# Minibinder variants against a Paenibacillus DUF2533 protein

The binder covered a long, mostly helical surface of its target, a DUF2533 domain-containing protein from Paenibacillus. This surface mixed hydrophobic and polar side chains, running from the N-terminus along a helical stretch and taking in a later loop and the C-terminal helix.

Target sequence: MSVHEAITKHTRKQNAHLERFLKLEERREQAIDEAVRLCAEGRPFSVETINAITGEINAHATQGISPTRVYVTPAMIEDFVRRSK

Starting minibinder, 93 residues: GLSKEDWEIIRNFVENNMRGRIELLFKAALRAAEYFEKSKYKSEKAFEEAVLEATRKLVVASFLELFPDVADDKDMKEIRKIVEKWFDKVVNQ

The two are predicted to dock like this:
Amino acid sequence: MSVHEAITKHTRKQNAHLERFLKLEERREQAIDEAVRLCAEGRPFSVETINAITGEINAHATQGISPTRVYVTPAMIEDFVRRSK
Amino acid sequence: GLSKEDWEIIRNFVENNMRGRIELLFKAALRAAEYFEKSKYKSEKAFEEAVLEATRKLVVASFLELFPDVADDKDMKEIRKIVEKWFDKVVNQ
Repeated sequence: MSVHEAITKHTRKQNAHLERFLKLEERREQAIDEAVRLCAEGRPFSVETINAITGEINAHATQGISPTRVYVTPAMIEDFVRRSK
Repeated sequence: GLSKEDWEIIRNFVENNMRGRIELLFKAALRAAEYFEKSKYKSEKAFEEAVLEATRKLVVASFLELFPDVADDKDMKEIRKIVEKWFDKVVNQ
């Protein structure tokens, strides 16, 4: 296999891997925004949806090169809302 | 070992693609970290520098995984030096 062929082969796979990460990240951001909105309104909120997606992102990162994310606690949501006021 | 022509292909690829990979992975890493990690730093600049350093590891790894089929361990160490040099060059400009 030539150097050029190695680059072409692996770059396509990397691009697909990163595109999947970006879709997961968008879903996670939407879940965070919802929890933040509910918390800011003084309403009950949950981090379970956020952390299910966090688990998917971290599992995805074991299969290729993409970022990992920290799991989120209710206190982290509350702290973010407080800092935003 | 890699030929002189092979080394030219590798160096040109790293040079021409470094900025794009940094921008993509840094943007992705920055977006998520702004929610929960930014406040832990003395300044916005210090936060962005920390995110960029974490991004460095991902960018370097992404270039290095392209070559194990064509480069031995000795050549891979040299490729890492080239990748790290270009990362630093792009970031510091």

All structures and binding effects described here were predicted by computation, and none was measured in a laboratory. Each round was compared with the parent sequence, meaning the best design up to that point.

## 1. Binder positions 36 and 69

When it came to p.Phe36Tyr with p.Asp69Glu, predicted binding stayed about where it was. In binder helix 1, Tyr36 still lay against target Ile32, Val72 and Met76, giving up Ile77 but hydrogen bonding to Arg28. In a binder loop, the longer Glu69 kept target Met1 and His10 and added a salt bridge to Lys9. The new polar contacts brought no net benefit, and neither mutation was kept.

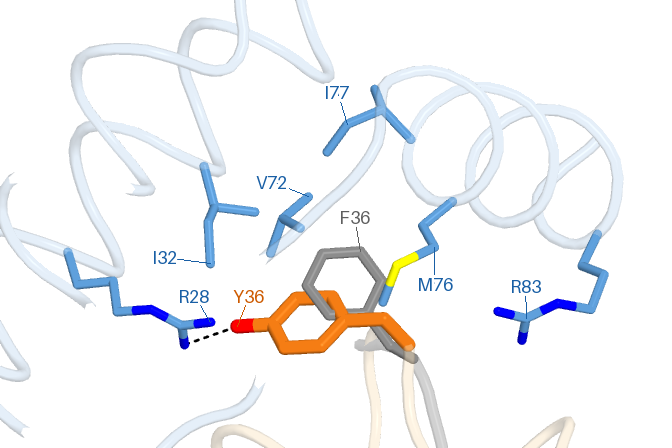
Binder p.Phe36Tyr, old side chain gray and new orange, with target Arg28, Ile32, Val72, Met76 and Ile77 in blue. Dashes in these pictures mark polar contacts in a single prediction; the discussion ignores those that don't recur across predictions.

## 2. Binder positions 36 and 67

With p.Phe36Leu and p.Phe67His, affinity was expected to fall sharply. Leu36 no longer reached target Ile77, and the more polar His67 lost the loop phenylalanine's hold on target Ile7. Binder Tyr35 also let go of target Ile32 and Asp33. Thinner hydrophobic packing at both ends of the interface was a likely cause, and the pair was dropped.

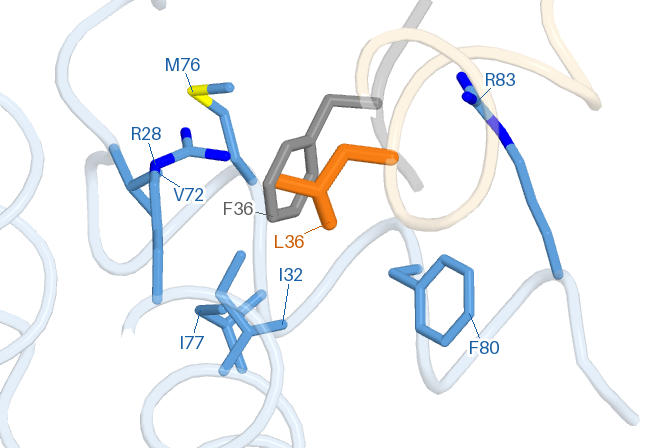
Binder p.Phe36Leu beside target Ile32, Val72, Met76 and Ile77.

## 3. Binder position 9

Here p.Ile9Gln was examined, and modelled binding was essentially unaffected. In helix 1, Ile9 had rested on target Val3, whereas glutamine only grazed Val3 and His4. Binder Leu25 also lost target Leu18. The isoleucine apparently contributed little, and the parent sequence stood.

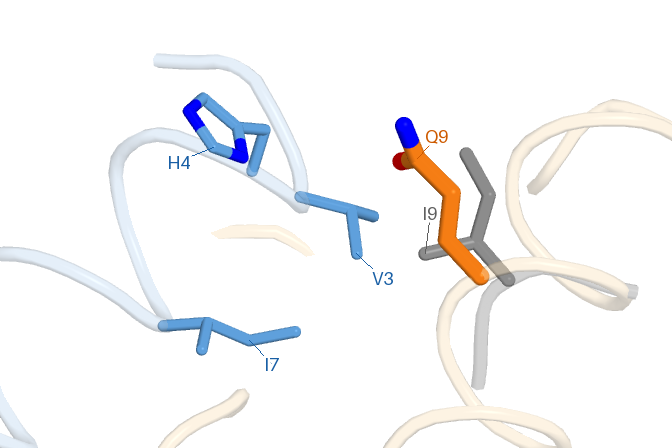
Binder p.Ile9Gln near target Val3, His4 and Ile7.

## 4. Binder position 36

As for p.Phe36Tyr alone, predicted binding held roughly level. The ring stayed against target Ile32, Val72 and Met76, while a hydrogen bond to Arg28 replaced the Ile77 contact. This hydrophobic patch seemed to accept either aromatic side chain, and Phe36 was retained.

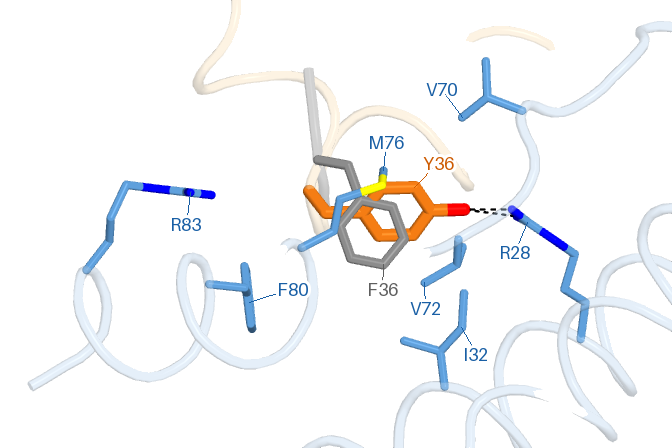
Binder p.Phe36Tyr among target Arg28, Ile32, Val72 and Met76.

## 5. Binder positions 25 and 66

In the case of p.Leu25Ile with p.Leu66Ala, affinity was predicted to increase. In helix 1, Ile25 left target Leu18 and only brushed Pro67. In helix 2, Ala66 touched target His10, as leucine had. Binder Arg21 and the Ser62 backbone gained hydrogen bonds to that histidine, while binder Ser62 and Glu65 lost theirs to target Gln14.

The small alanine may have let its neighbours settle around target His10, although the two mutations were not tested separately. Both entered the parent sequence.

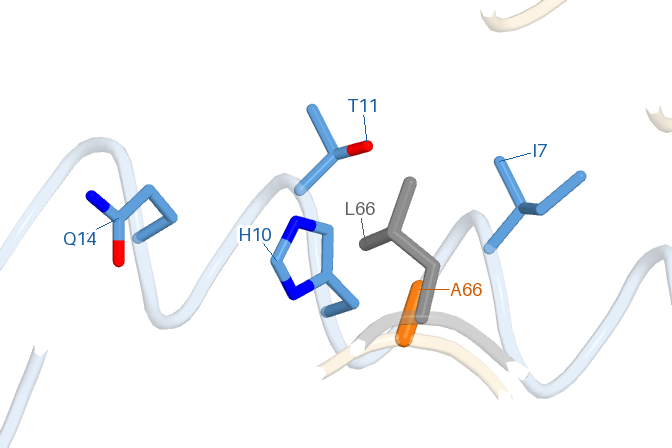
Binder p.Leu66Ala beside target Ile7, His10, Thr11 and Gln14.

## 6. Binder position 35

This round tested p.Tyr35Arg, which left computed binding much the same. Like tyrosine, the helix 1 arginine lay against target Ile32 and Phe80, and it formed salt bridges with Glu29 and Asp33. Binder Arg31, however, lost its own bridge to target Glu29, so gain and loss may have cancelled. Tyr35 stayed.

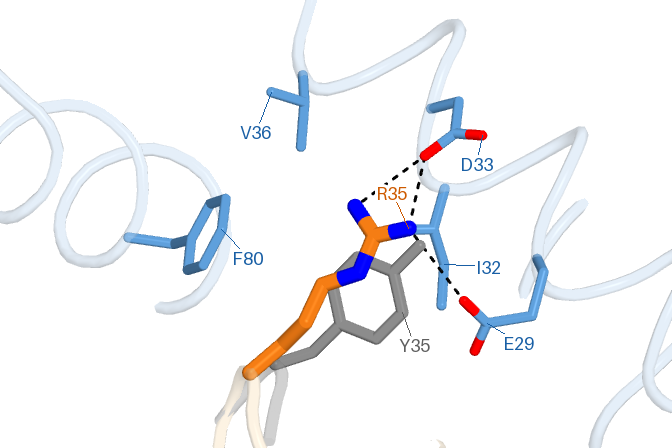
Binder p.Tyr35Arg with target Glu29, Ile32, Asp33 and Phe80.

## 7. Binder position 9

When it came to p.Ile9Leu, predicted binding got better. Leucine kept the contact with target Val3 and added His4. Its branch point lies farther from the backbone than isoleucine's, which probably suited both this surface and the binder helix, and it offered a nonpolar tip that glutamine had lacked. The mutation was carried forward.

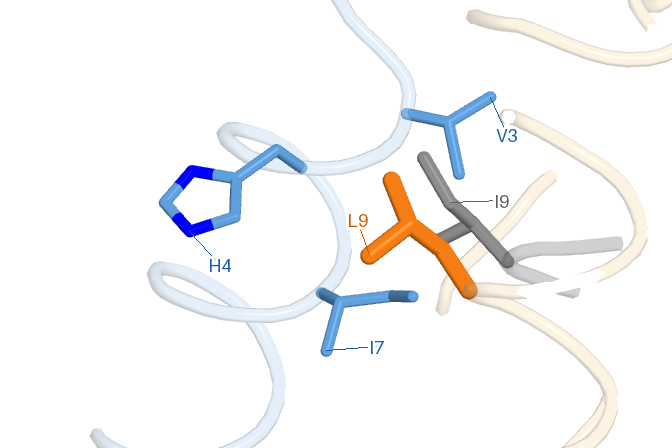
Binder p.Ile9Leu near target Val3, His4 and Ile7.

## 8. Binder position 66

With p.Ala66Arg, affinity was expected to drop steeply. Arginine kept alanine's contact with target His10 and added hydrogen bonds to Thr11 and Gln14. Yet binder Phe13 lost its packing on that histidine, binder Arg21 lost its hydrogen bond to it, and binder Leu9 parted from target His4. The bulky side chain seemed to disturb the surrounding fit, and Ala66 was retained.

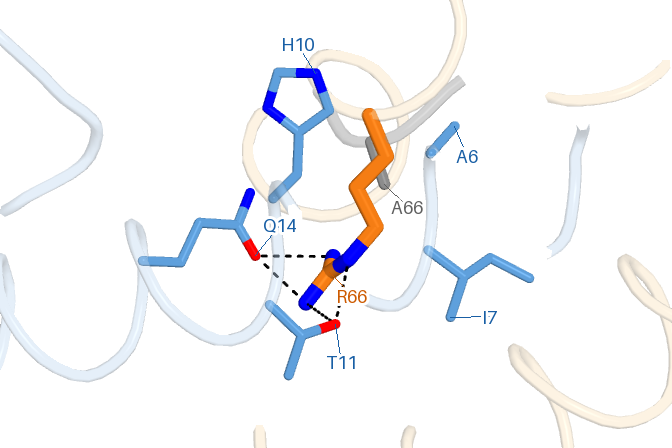
Binder p.Ala66Arg beside target His10, Thr11 and Gln14.

## 9. Binder positions 24 and 32

Here p.Leu24Tyr and p.Ala32Ser were examined together, and modelled binding was diminished. In helix 1, Leu24 had spanned target Leu18 and Leu22, but tyrosine held only Leu22. Ser32 stayed against target Arg69 and added hydrogen bonds to it and to Arg28. The lost hydrophobic contact may have outweighed these bonds, though either mutation could have been responsible. Neither was kept.

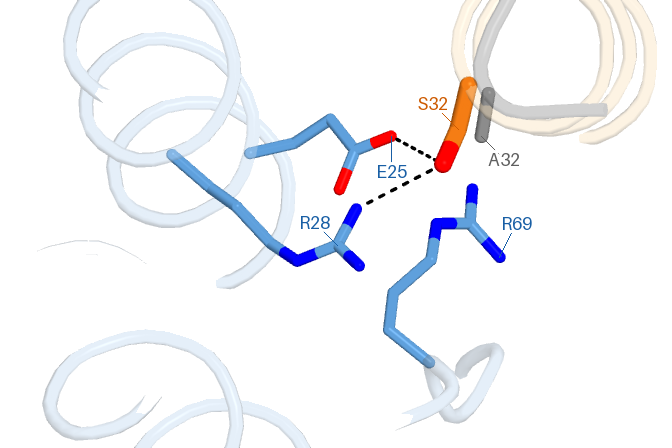
Binder p.Ala32Ser with target Glu25, Arg28 and Arg69.

## 10. Binder positions 39 and 66

As for p.Ser39Glu with p.Ala66Asp, predicted binding got much worse. In helix 1, Glu39 added a salt bridge to the existing contact with target Arg83. Asp66 gave up alanine's packing on target His10 and only skimmed that region. A carboxylate is costly to shield from water without a partner, which may have explained part of the loss. The pair was discarded.

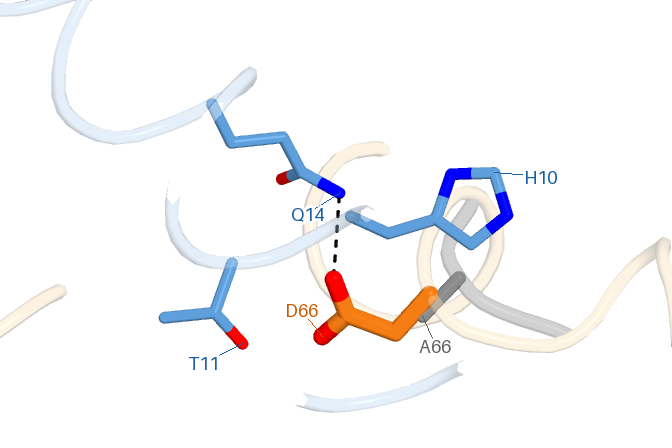
Binder p.Ala66Asp near target His10, Thr11 and Gln14.

## 11. Binder position 66

In the case of p.Ala66Gln, affinity was predicted to decrease greatly. Glutamine lay against target His10 and Gln14 and hydrogen bonded to Thr11 and the Ile7 backbone. Binder Leu9, Phe13 and Arg21 nevertheless lost the same contacts as in round 8. Since glutamine is neutral, size looked a likelier cause than charge. The parent sequence was unchanged.

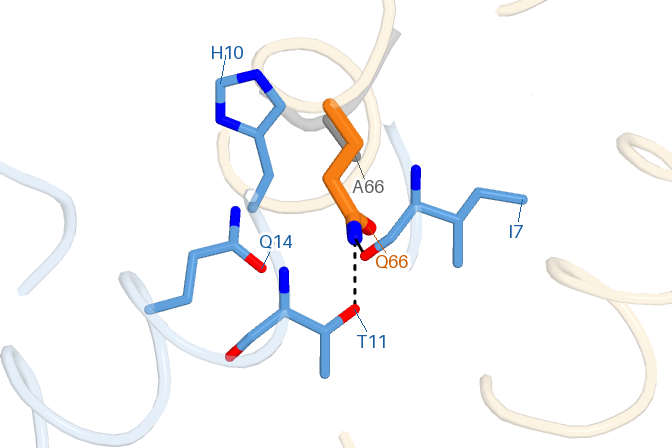
Binder p.Ala66Gln beside target Ile7, His10, Thr11 and Gln14.

## 12. Binder position 21

This round examined p.Arg21His, which weakened computed binding. From helix 1, arginine had both leaned on target His10 and hydrogen bonded to it, whereas histidine made only glancing contact with target Gln14. Binder Phe13 lost target His10 too. Histidine was probably too short to bridge the gap, and Arg21 stayed.

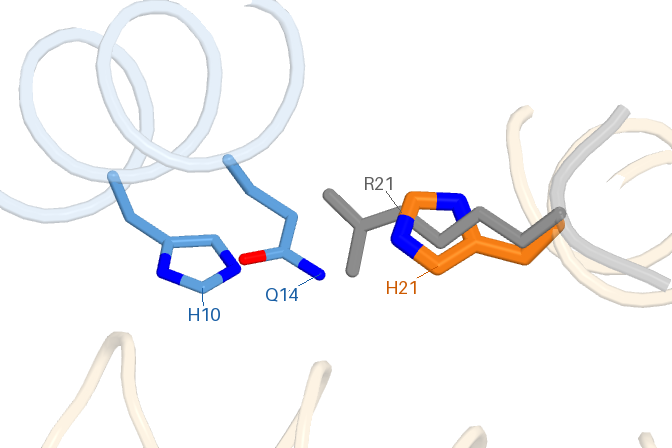
Binder p.Arg21His with target His10 and Gln14.

## 13. Binder positions 36 and 58

When it came to p.Phe36Val with p.Leu58Tyr, predicted binding became far worse. Val36 lost target Ile77, and binder Ser39 lost target Arg83. In helix 2, Tyr58 kept target Ser66 and Pro67 and added Ile65. Small, branched valine may have underfilled the phenylalanine's site, but a cost from the larger tyrosine could not be excluded. Both were dropped.

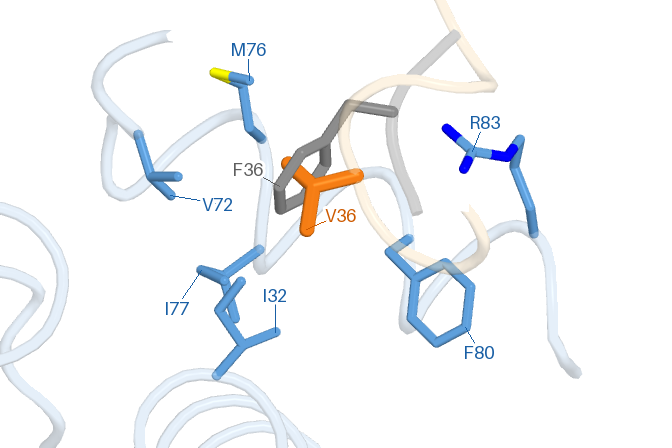
Binder p.Phe36Val among target Ile32, Val72, Met76 and Ile77.

## 14. Binder positions 21 and 32

With p.Arg21Trp and p.Ala32Val, affinity was expected to stay about level. Trp21 gave up target His10 but lay across Gln14 and Leu18 and hydrogen bonded to Asn15. Val32 kept target Arg69 and added Glu25. Unlike histidine, tryptophan may have been large enough to find replacement contacts, though valine could also have compensated. The parent sequence stood.

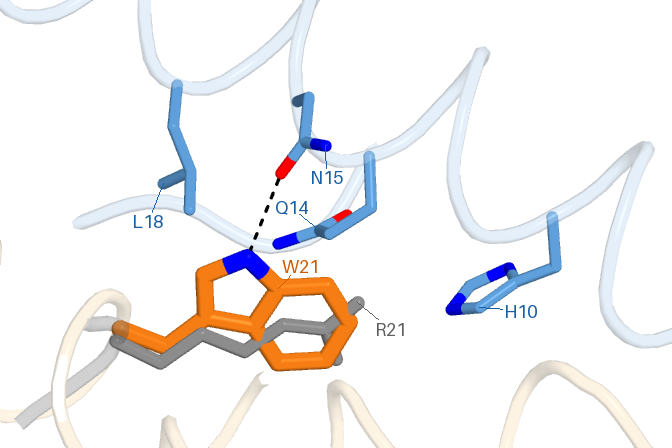
Binder p.Arg21Trp with target His10, Gln14, Asn15 and Leu18.

## 15. Binder positions 13 and 32

Here p.Phe13Arg and p.Ala32Lys were examined, and modelled binding was greatly diminished. In helix 1, Arg13 kept target Ile7 but traded His10 for Thr11, while Lys32 left target Arg69 for a salt bridge with Asp33. Binder Arg21 lost its bond to target His10, and binder Tyr35 lost target Ile32 and Asp33. Together, the long cationic side chains apparently displaced useful contacts, and neither was kept.

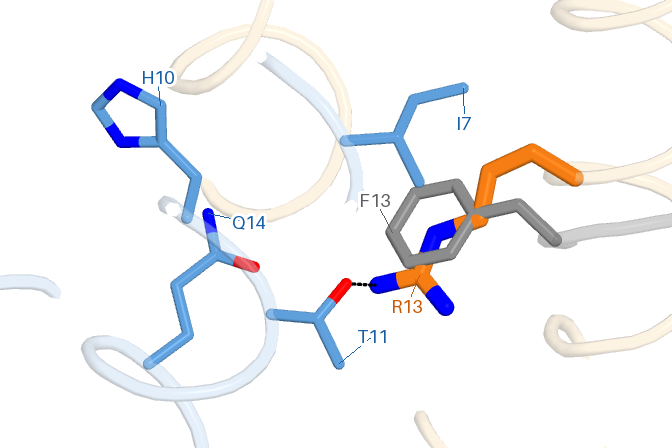
Binder p.Phe13Arg beside target Ile7, His10 and Thr11.

## 16. Binder positions 29 and 36

As for p.Ala29Ile with p.Phe36Met, predicted binding got worse. In helix 1, Ala29 had scarcely reached target Arg69, and isoleucine settled on target Pro67 instead. Met36 held target Met76 but lost Ile32, Val72 and Ile77. A flexible chain probably covered this patch less well than a ring, although its effect was not isolated. The pair was set aside.

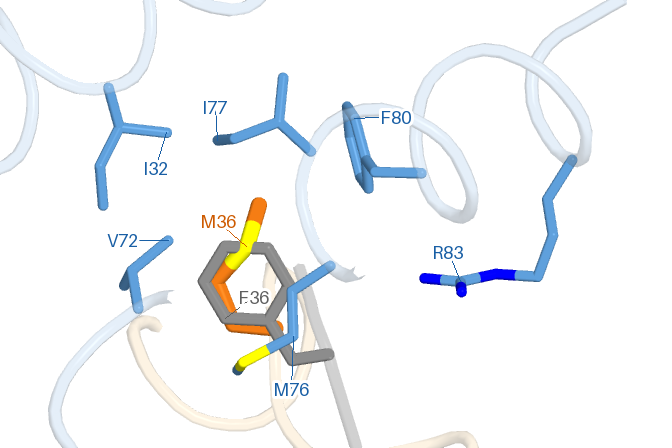
Binder p.Phe36Met among target Ile32, Val72, Met76 and Ile77.

## 17. Binder positions 32 and 66

In the case of p.Ala32Tyr with p.Ala66Gln, affinity was predicted to fall sharply. Tyr32 left target Arg69 for a patch including Glu29, Ile32, Asp33 and Phe80. Gln66 again bonded to target Thr11 and the Ile7 backbone, with the same losses at binder Leu9, Phe13 and Arg21. Glutamine alone had been very damaging, so the round showed only that tyrosine did not rescue it. Neither was kept.

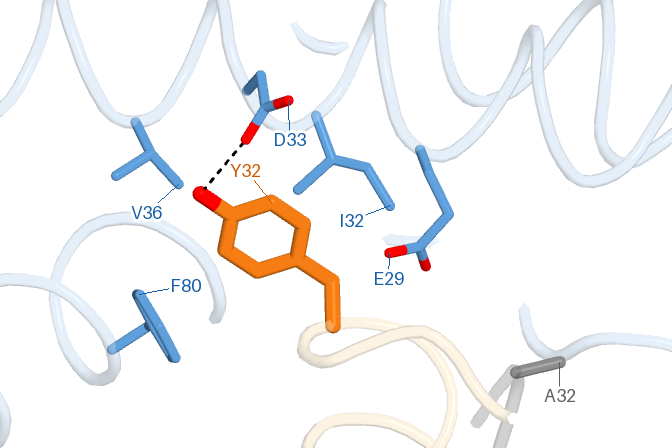
Binder p.Ala32Tyr, with the old binder laid onto the new pose, near target Glu29, Ile32, Asp33 and Phe80.

## 18. Binder positions 29 and 39

Here p.Ala29Asn and p.Ser39Pro were examined, and computed binding was enhanced. Asn29 turned alanine's faint contact with target Arg69 into a hydrogen bond, a natural pairing of amide and guanidinium. Pro39 rested on target Arg83 as serine had, so its contacts explained nothing further. The new bond, a stiffer backbone or both may have helped, and both mutations were carried forward.

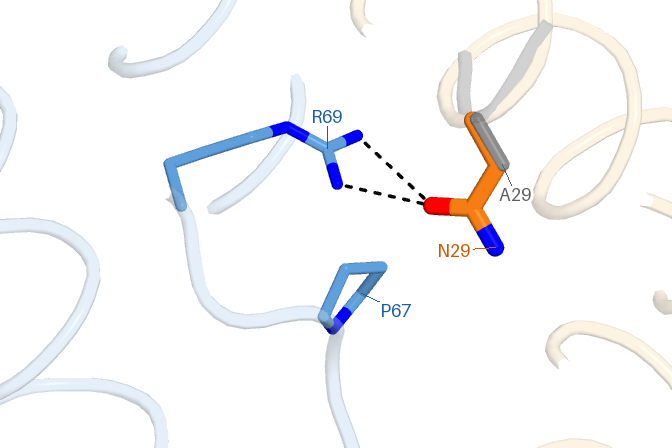
Binder p.Ala29Asn with target Pro67 and Arg69.

## The resulting design

The best design came from round 18 and carried p.Ile9Leu, p.Leu25Ile, p.Ala29Asn, p.Ser39Pro and p.Leu66Ala. It was predicted to bind far better than the starting design, and its interface was modelled with confidence.

Final sequence: GLSKEDWELIRNFVENNMRGRIELIFKANLRAAEYFEKPKYKSEKAFEEAVLEATRKLVVASFLEAFPDVADDKDMKEIRKIVEKWFDKVVNQ

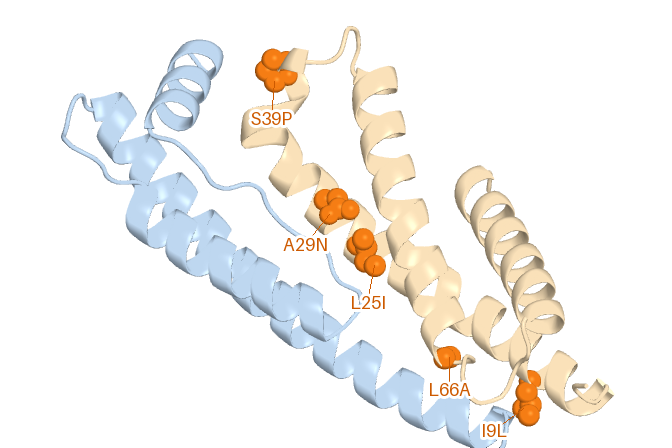
The whole final complex, target pale blue and binder pale orange, with side chains that differ from the start as orange spheres.

## What this target wanted from a binder

Around target His10, the predictions favored alanine at binder position 66, with Phe13 and Arg21 reaching the same histidine. Arginine or glutamine at 66 was very costly despite extra hydrogen bonds, and aspartate fared badly within a pair. Binder position 21 seemed to need reach, since histidine lost ground while tryptophan was tolerated alongside Val32. Against target Val3 and His4, leucine was the preferred residue at binder position 9.

On the patch formed by target Ile32, Val72, Met76 and Ile77, the predictions favored an aromatic ring at binder position 36. Leucine, valine and methionine all appeared in poorer designs, though always with a second mutation. Binder position 35 accepted tyrosine or arginine, each combining packing with a polar bond to target Asp33.

Evidence from paired mutations supported a small nonpolar residue at binder position 32 and asparagine at 29, both facing target Arg69, along with binder Leu24, Ile25, Pro39 and Phe67. Overall, the predictions favored preserving close packing, and avoiding new hydrogen bonds or salt bridges that came at its expense.